# Binder design against an Ochrophyta chalcone isomerase domain-containing protein

The target is a chalcone isomerase domain-containing protein from Ochrophyta.

Target sequence: MMPTRQLFGLVALVLFSGTALAMKEPKTGINFPSTLKGAGSLTKLGVRTKGPVKVYAVGQYDGGPTFLLQMARGVGAEKMSSALADAIKPRCGDADAVEEFKEMLVKGLPNGAPKGLRMAFGTGGGKLSLTINDKSVGCVKSNSLAKAFVGVYSDKKAVCKMLPVEDTE

Starting binder: QELLRAQFLNEEEYERYAEMTEKEFARDLYRRFAGRKPTYEEQQNVQRSLQGVISDDDFSEAVLNLIFDIQVNQ

Backbone model:
Amino acid sequence: MMPTRQLFGLVALVLFSGTALAMKEPKTGINFPSTLKGAGSLTKLGVRTKGPVKVYAVGQYDGGPTFLLQMARGVGAEKMSSALADAIKPRCGDADAVEEFKEMLVKGLPNGAPKGLRMAFGTGGGKLSLTINDKSVGCVKSNSLAKAFVGVYSDKKAVCKMLPVEDTE
Amino acid sequence: QELLRAQFLNEEEYERYAEMTEKEFARDLYRRFAGRKPTYEEQQNVQRSLQGVISDDDFSEAVLNLIFDIQVNQ
């Protein structure tokens, strides 16, 4: 059995790595695993921008769904938590849950959100769960908050375009 | 100031800027307000001015300050 597709060197590893492939977000160069432990398969990619500034890349996974944010630049904990809460507030009638979320995020970012930091937001099960660099931070039990978080990336006023991974290549 | 916001910081311009790198943005800014490309140091200054930007207000403030600097230093 020979290497196919005329690629030398690593071809044998590539033949069986389709389910473990990483997808690169083209504007930032940030790689997203094709599957994320506990979150399923990558379905969409996006970039949160402010003009030409890339703040973070985001991958949507079909389990929950789950959103993996990877920082494209360093941001302080208070600014990061406020930016996410401000996106959530118009979509969430549970103000106490939004405040609990802000506090949880700030507590999970004792050194802010440096470039390359990974934050996974799970939205299944009537709660919003947070994992930072593969360490669970906690969750906020609120179906309204979880649905609002999904809305930040999927509704008509989403903060960035979320493109299917088949279209982004 | 408000005319500048309306012309250069509207939704259409934000979408255009989002497709640029910061270097491309620096070139666009200098072409529009100085009629030339930025020097290397000017390009670095634009990138430094954008380092703190995470909000629309941050971006608007940074851009307006940059435009002012470009116009004063011409």

All structures and outcomes here are computed predictions, and none has been checked by experiment.

## 1. Y17F and V53F

Binder Y17, in helix 2, rests against target G51, while the binder's loop residue V53 packs on the target's own V53. The takeaway for this pair is that predicted binding deteriorates. F17 still meets G51, but F53 only grazes target V55, and binder I54 loses target V75. The ring may be too bulky for the loop, though Y17F could also contribute.

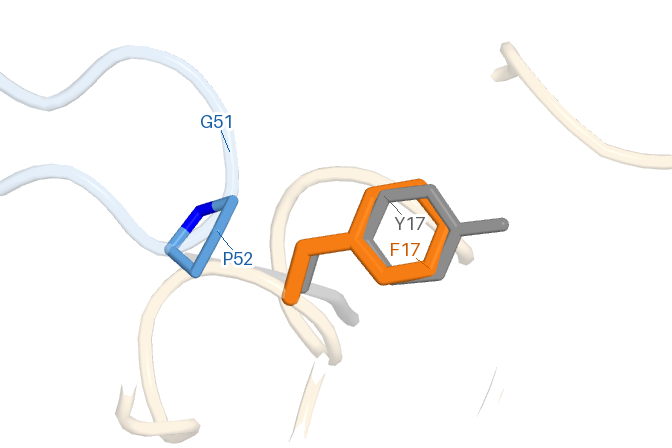
Y17F beside target G51 and P52, with the old side chain gray, the new one orange and target residues blue. The close-ups each come from a single predicted structure, whose polar contacts are dashed; only those that persist from model to model count as bonds in the text.

## 2. D58E

Binder D58, in helix 5, forms a salt bridge with target K79. Lengthening it to glutamate leaves predicted binding about level with the baseline. The bridge survives, although the packing between the two V53 residues goes. A flexible lysine can presumably reach either acid.

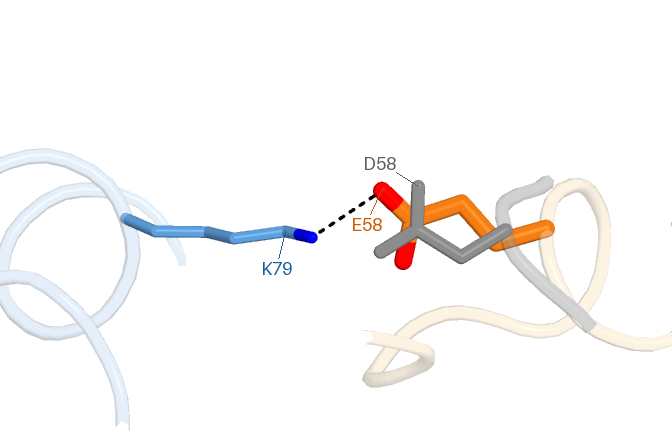
D58E with target K79.

## 3. Q51E

Binder Q51, in helix 4, makes a backbone hydrogen bond with target R73. The change is classed as neutral for predicted affinity. E51 only brushes R73, so placing an acid near this arginine yields no salt bridge.

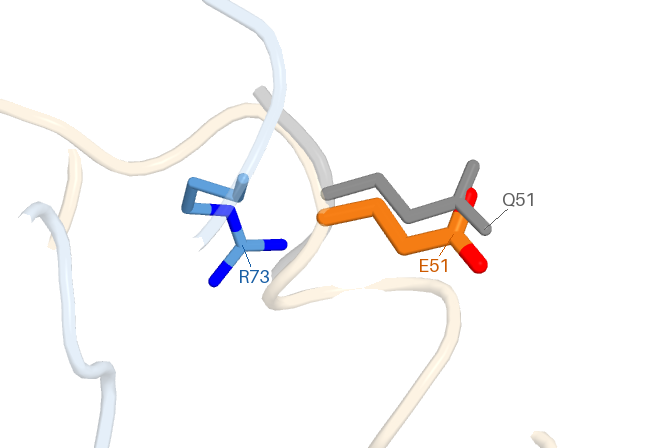
Q51E with target R73.

## 4. E19G, E42Q and S55N

Binder E19, in helix 2, pairs with target K27. E42, in helix 4, has no lasting target contact, and loop residue S55 skims target K50. With all three changed, binding is expected to fall below the baseline. G19 gives up the salt bridge, while Q42 and N55 add nothing. The lost charge pair and glycine's poor helix propensity are plausible causes, but neither is isolated.

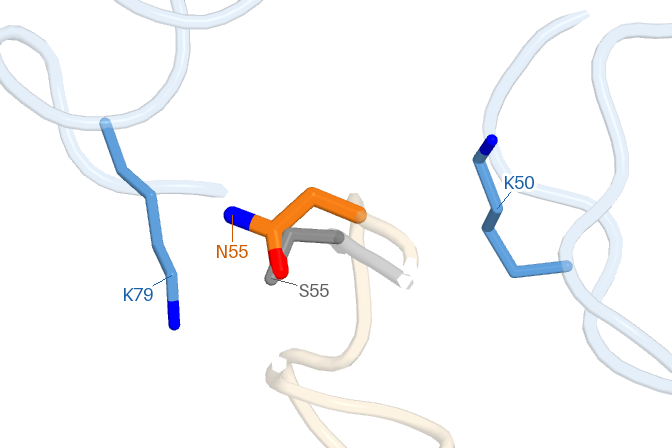
S55N with target K50 and K79.

## 5. D58W

Here tryptophan replaces the binder aspartate that pairs with target K79. The modelled result is a loss in binding. W58 hardly reaches the lysine, which suggests that a large neutral ring is a poor substitute for a complementary charge.

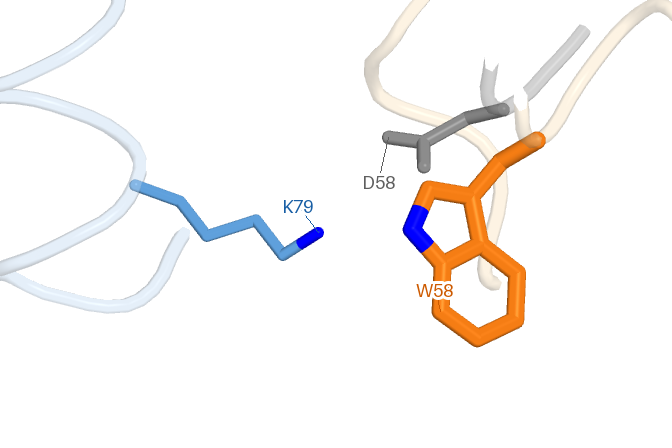
D58W with target K79.

## 6. G52H and S55T

Both changes sit in the binder loop between helices 4 and 5, where G52 makes a backbone hydrogen bond with target K79 and S55 lightly touches target K50. Together they help predicted binding, and this design becomes the baseline.

The contacts do not explain the gain. H52 trades the hydrogen bond for a glancing touch, T55 remains marginal at K50, and binder I54 loses target V55. Replacing glycine and adding a β-branched residue might stiffen the loop.

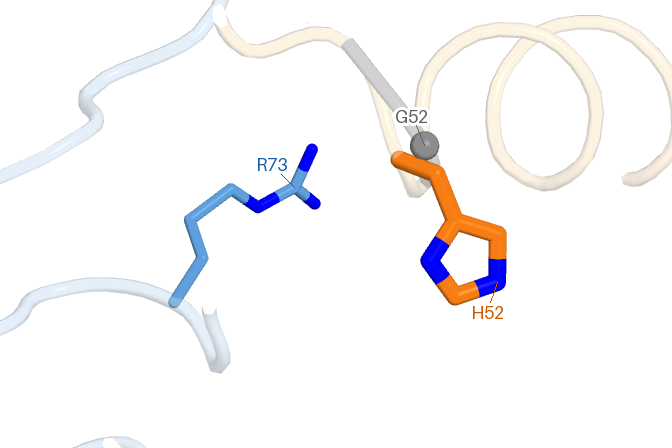
G52H with target R73.

## 7. Q51E, I54V and D58E

In the new baseline, binder Q51 just brushes target R73, loop residue I54 packs on target V75 and K79, and D58 pairs with K79. The takeaway is that predicted binding improves, and all three changes are carried forward.

E51 makes a backbone hydrogen bond with R73, V54 adds R73 to its packing partners, and E58 keeps the salt bridge. The smaller valine may let the loop settle closer. Q51E and D58E were each neutral earlier, which hints at I54V, but that was in a different loop background and valine is never tried alone.

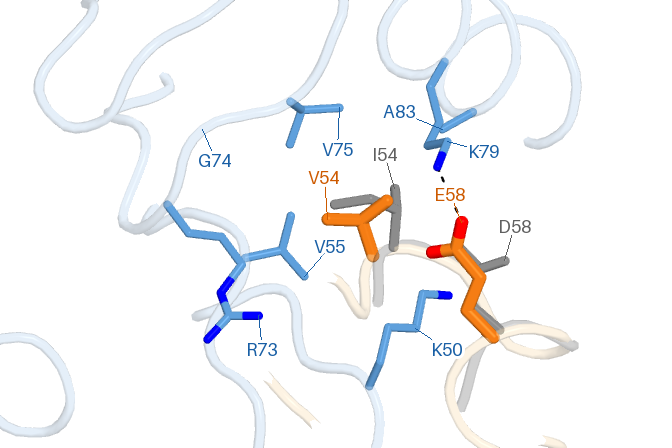
I54V and D58E among target K50, V55, R73, G74, V75, K79 and A83.

## 8. E19Q, F25Y and F59H

Binder E19 pairs with target K27, F25 in helix 3 lies on target P52, and F59 in helix 5 spans target K50, G51 and P52. This design is a large predicted regression from the baseline.

Q19 keeps only a hydrogen bond to K27. Y25 stays on P52, but H59 and binder E22 both lose it, while binder A18 picks up target T49. Proline packs well against aromatic faces, so poorer coverage of P52 may matter, alongside the lost charge pair.

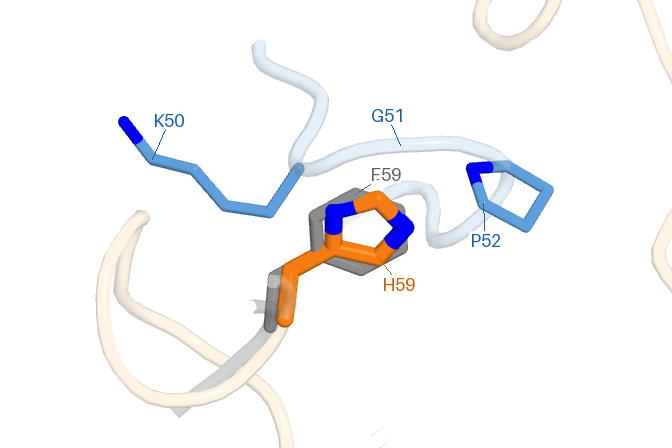
F59H with target K50, G51 and P52.

## 9. E51N

Binder E51 holds target R73 through a backbone hydrogen bond. Asparagine here is classed as neutral for predicted affinity, and the baseline keeps glutamate. N51 makes the same bond, as one might expect if it depends little on the side chain's length or charge.

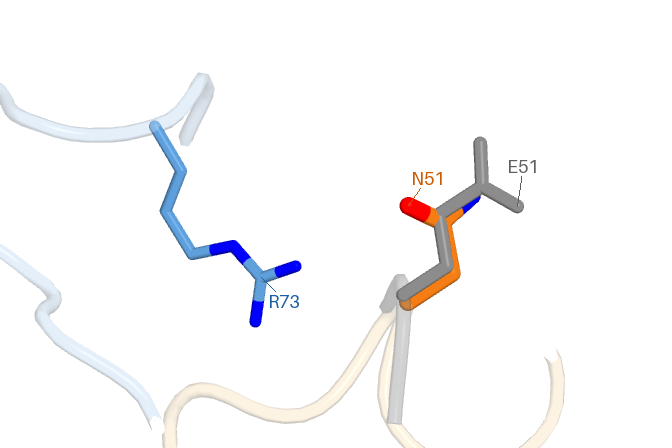
E51N with target R73.

## 10. E58A

Binder E58 carries the salt bridge to target K79. With alanine in its place, binding is expected to decrease. A58 makes no persistent contact with the target. Since both a small and a large neutral residue fare worse here, the negative charge is probably what counts.

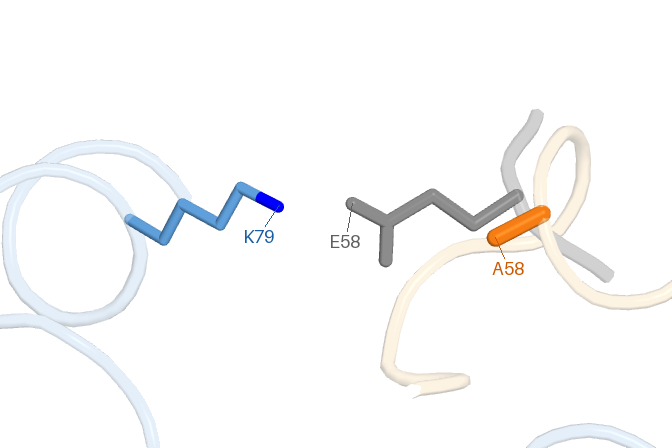
E58A with target K79.

## 11. Y17R and E58D

Binder Y17 lies against target G51, and E58 pairs with target K79. The computed result is weaker binding than the baseline. R17 and D58 keep those same partners, so the contacts offer no clear reason. Arginine may be unwelcome on this lysine-rich surface, or the shorter acid may suit the revised loop less well.

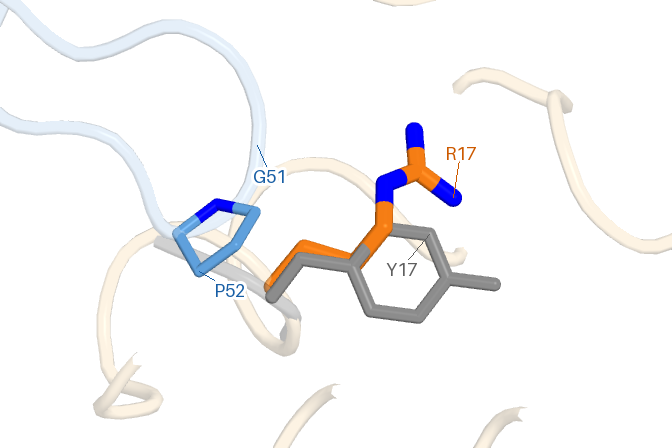
Y17R with target G51 and P52.

## 12. F33L

Binder F33, in helix 3, makes no sustained contact with the target. Leucine helps predicted binding and joins the baseline. L33 also stays clear of the target, so the effect is presumably indirect, perhaps through how the binder's helices pack together.

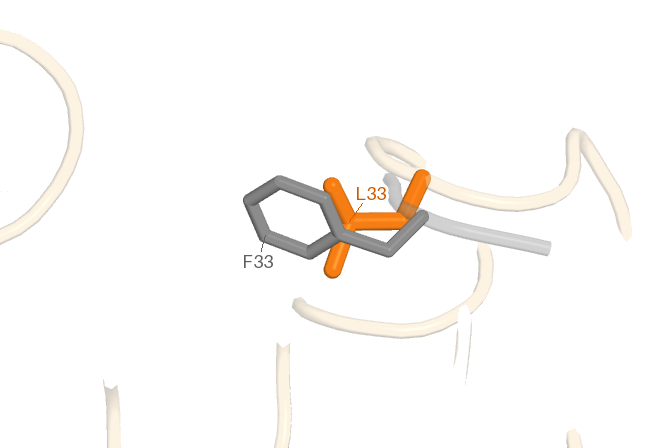
F33L, with no target residue near enough to be drawn.

## 13. E19D and F59L

Binder E19 pairs with target K27, and F59 covers target K50, G51 and P52. The takeaway is that predicted binding deteriorates sharply. D19 preserves the salt bridge, and binder A18 gains a backbone hydrogen bond with target K54, but L59 loses P52. Leucine is hydrophobic, yet it may lack the broad, flat face needed to cover this turn.

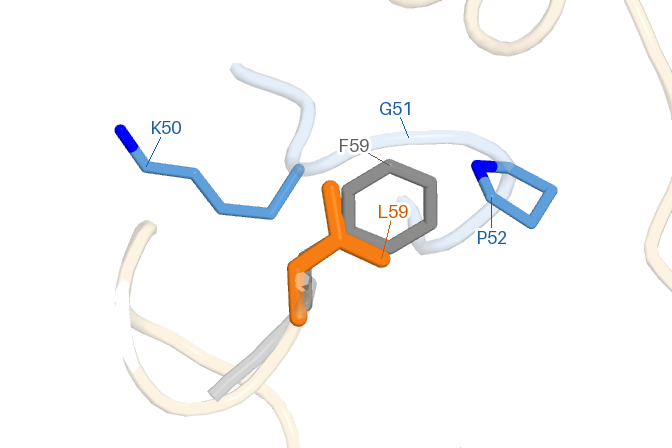
F59L with target K50, G51 and P52.

## 14. E19D, V53I and F59V

Binder E19 and F59 begin with the same partners as before. Binder V53 packs on target V53 and makes a backbone hydrogen bond with target R73. This design registers a steep predicted drop from the baseline.

V59 touches target P52 and V53 but abandons K50 and G51. I53 loses the R73 bond, and D19 switches its salt bridge to target K161. Binder Y17 and A18 gain contacts, while V54 loses target V75 and D56 loses its packing on K50. The binder seems to shift, and no single change can be blamed.

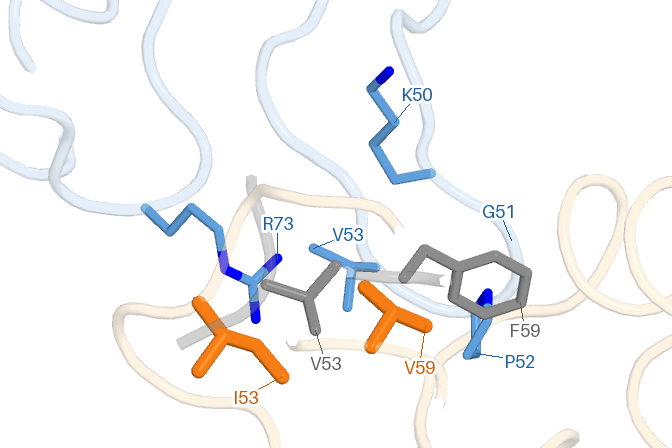
F59V and V53I with target K50, G51, P52, V53 and R73.

## 15. A18S and L50A

Binder A18, in helix 2, skims target K27, T49, G51 and K54. L50, in helix 4, packs on target V53 and makes a backbone hydrogen bond with target R73. The pair is classed as strongly reducing predicted affinity. S18 remains peripheral, and A50 keeps the bond but loses the packing. The missing hydrophobic bulk is the likelier cause, although the two changes are not separated.

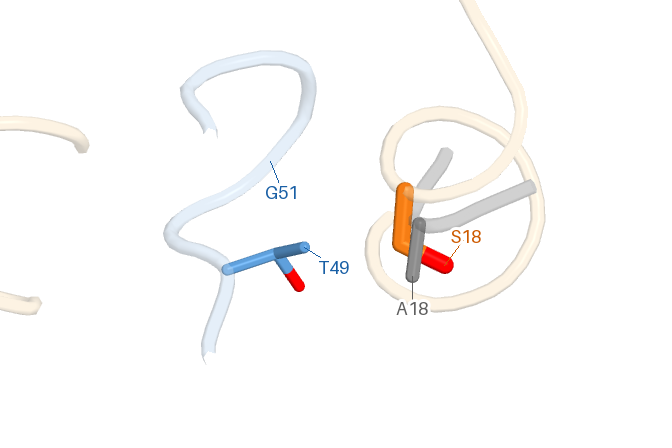
A18S with target T49 and G51.

## 16. T55Q

In the current baseline, binder T55 packs against target K79. With glutamine there, binding is expected to decline. Q55 makes only fleeting contact with target K50 and K79, so the compact, branched threonine probably fits better than a long, flexible amide.

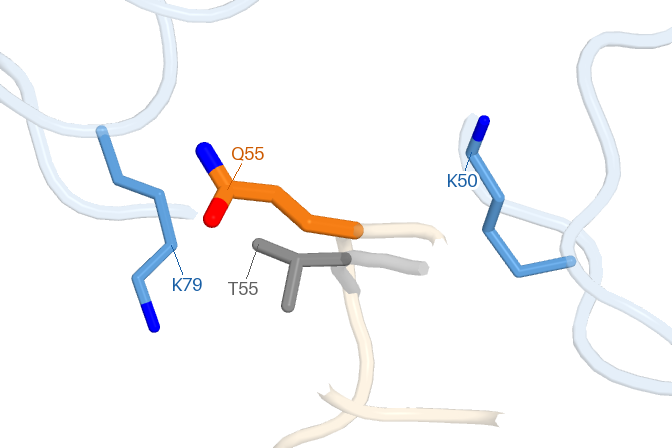
T55Q with target K50 and K79.

## 17. E19D

This change shortens the binder acid that pairs with target K27. The predicted result is rough parity with the baseline, which keeps E19. The salt bridge persists, and binder A18 gains a backbone hydrogen bond with target K54. Because E19D is harmless alone on the same baseline, F59L is the likely source of the large loss in design 13.

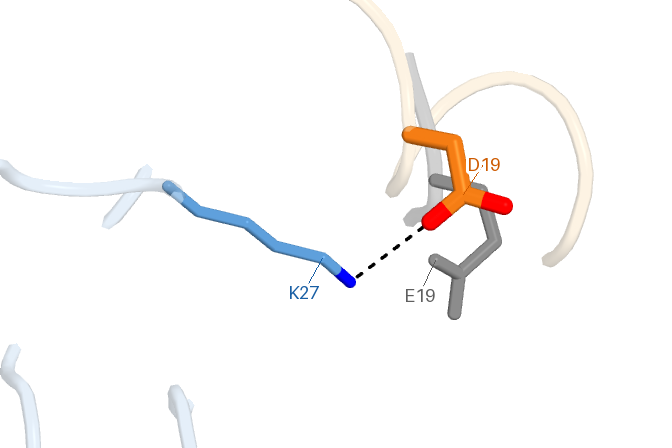
E19D with target K27.

## The final design and what the target wants

The best overall is design 12, which carries F33L, Q51E, G52H, I54V, S55T and D58E. It is predicted to bind far better than the starting binder, and its interface is modelled with confidence.

Final binder: QELLRAQFLNEEEYERYAEMTEKEFARDLYRRLAGRKPTYEEQQNVQRSLEHVVTDDEFSEAVLNLIFDIQVNQ

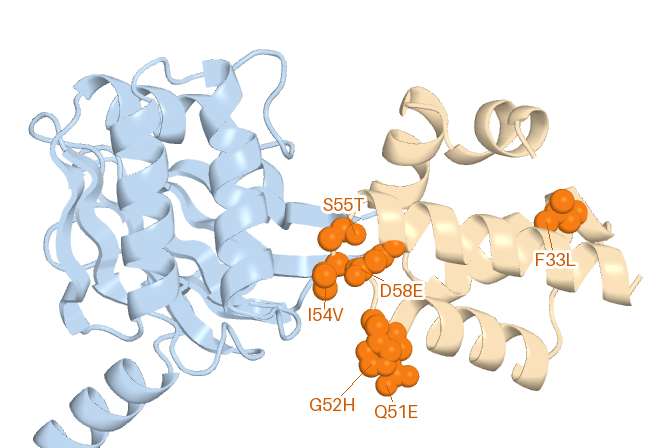
The final complex, with the target pale blue, the binder pale orange and side chains that differ from the start as orange spheres.

The predictions favor aromatic cover for the target's K50–G51–P52 turn, supplied by binder F59 with Y17 and F25. Every design that replaces F59 fares far worse, though each carries other changes too. Beside this patch, they favor binder L50 and V53 against target V53, and compact, branched V54 and T55 against target K79.

Acids meet the surrounding positive charges: binder E19 pairs with target K27, E22 with R73, D56 with K50, and E58 with K79. The evidence is clearest at binder position 58, while position 19 accepts either acid. Position 51 tolerates several polar side chains. H52 and L33 belong to improved designs for reasons the contacts leave open.

The predictions argue against a neutral residue at binder position 58 and glutamine at 55. Less directly, they also discourage replacing F59, trimming L50, enlarging V53 or removing the charge at 19.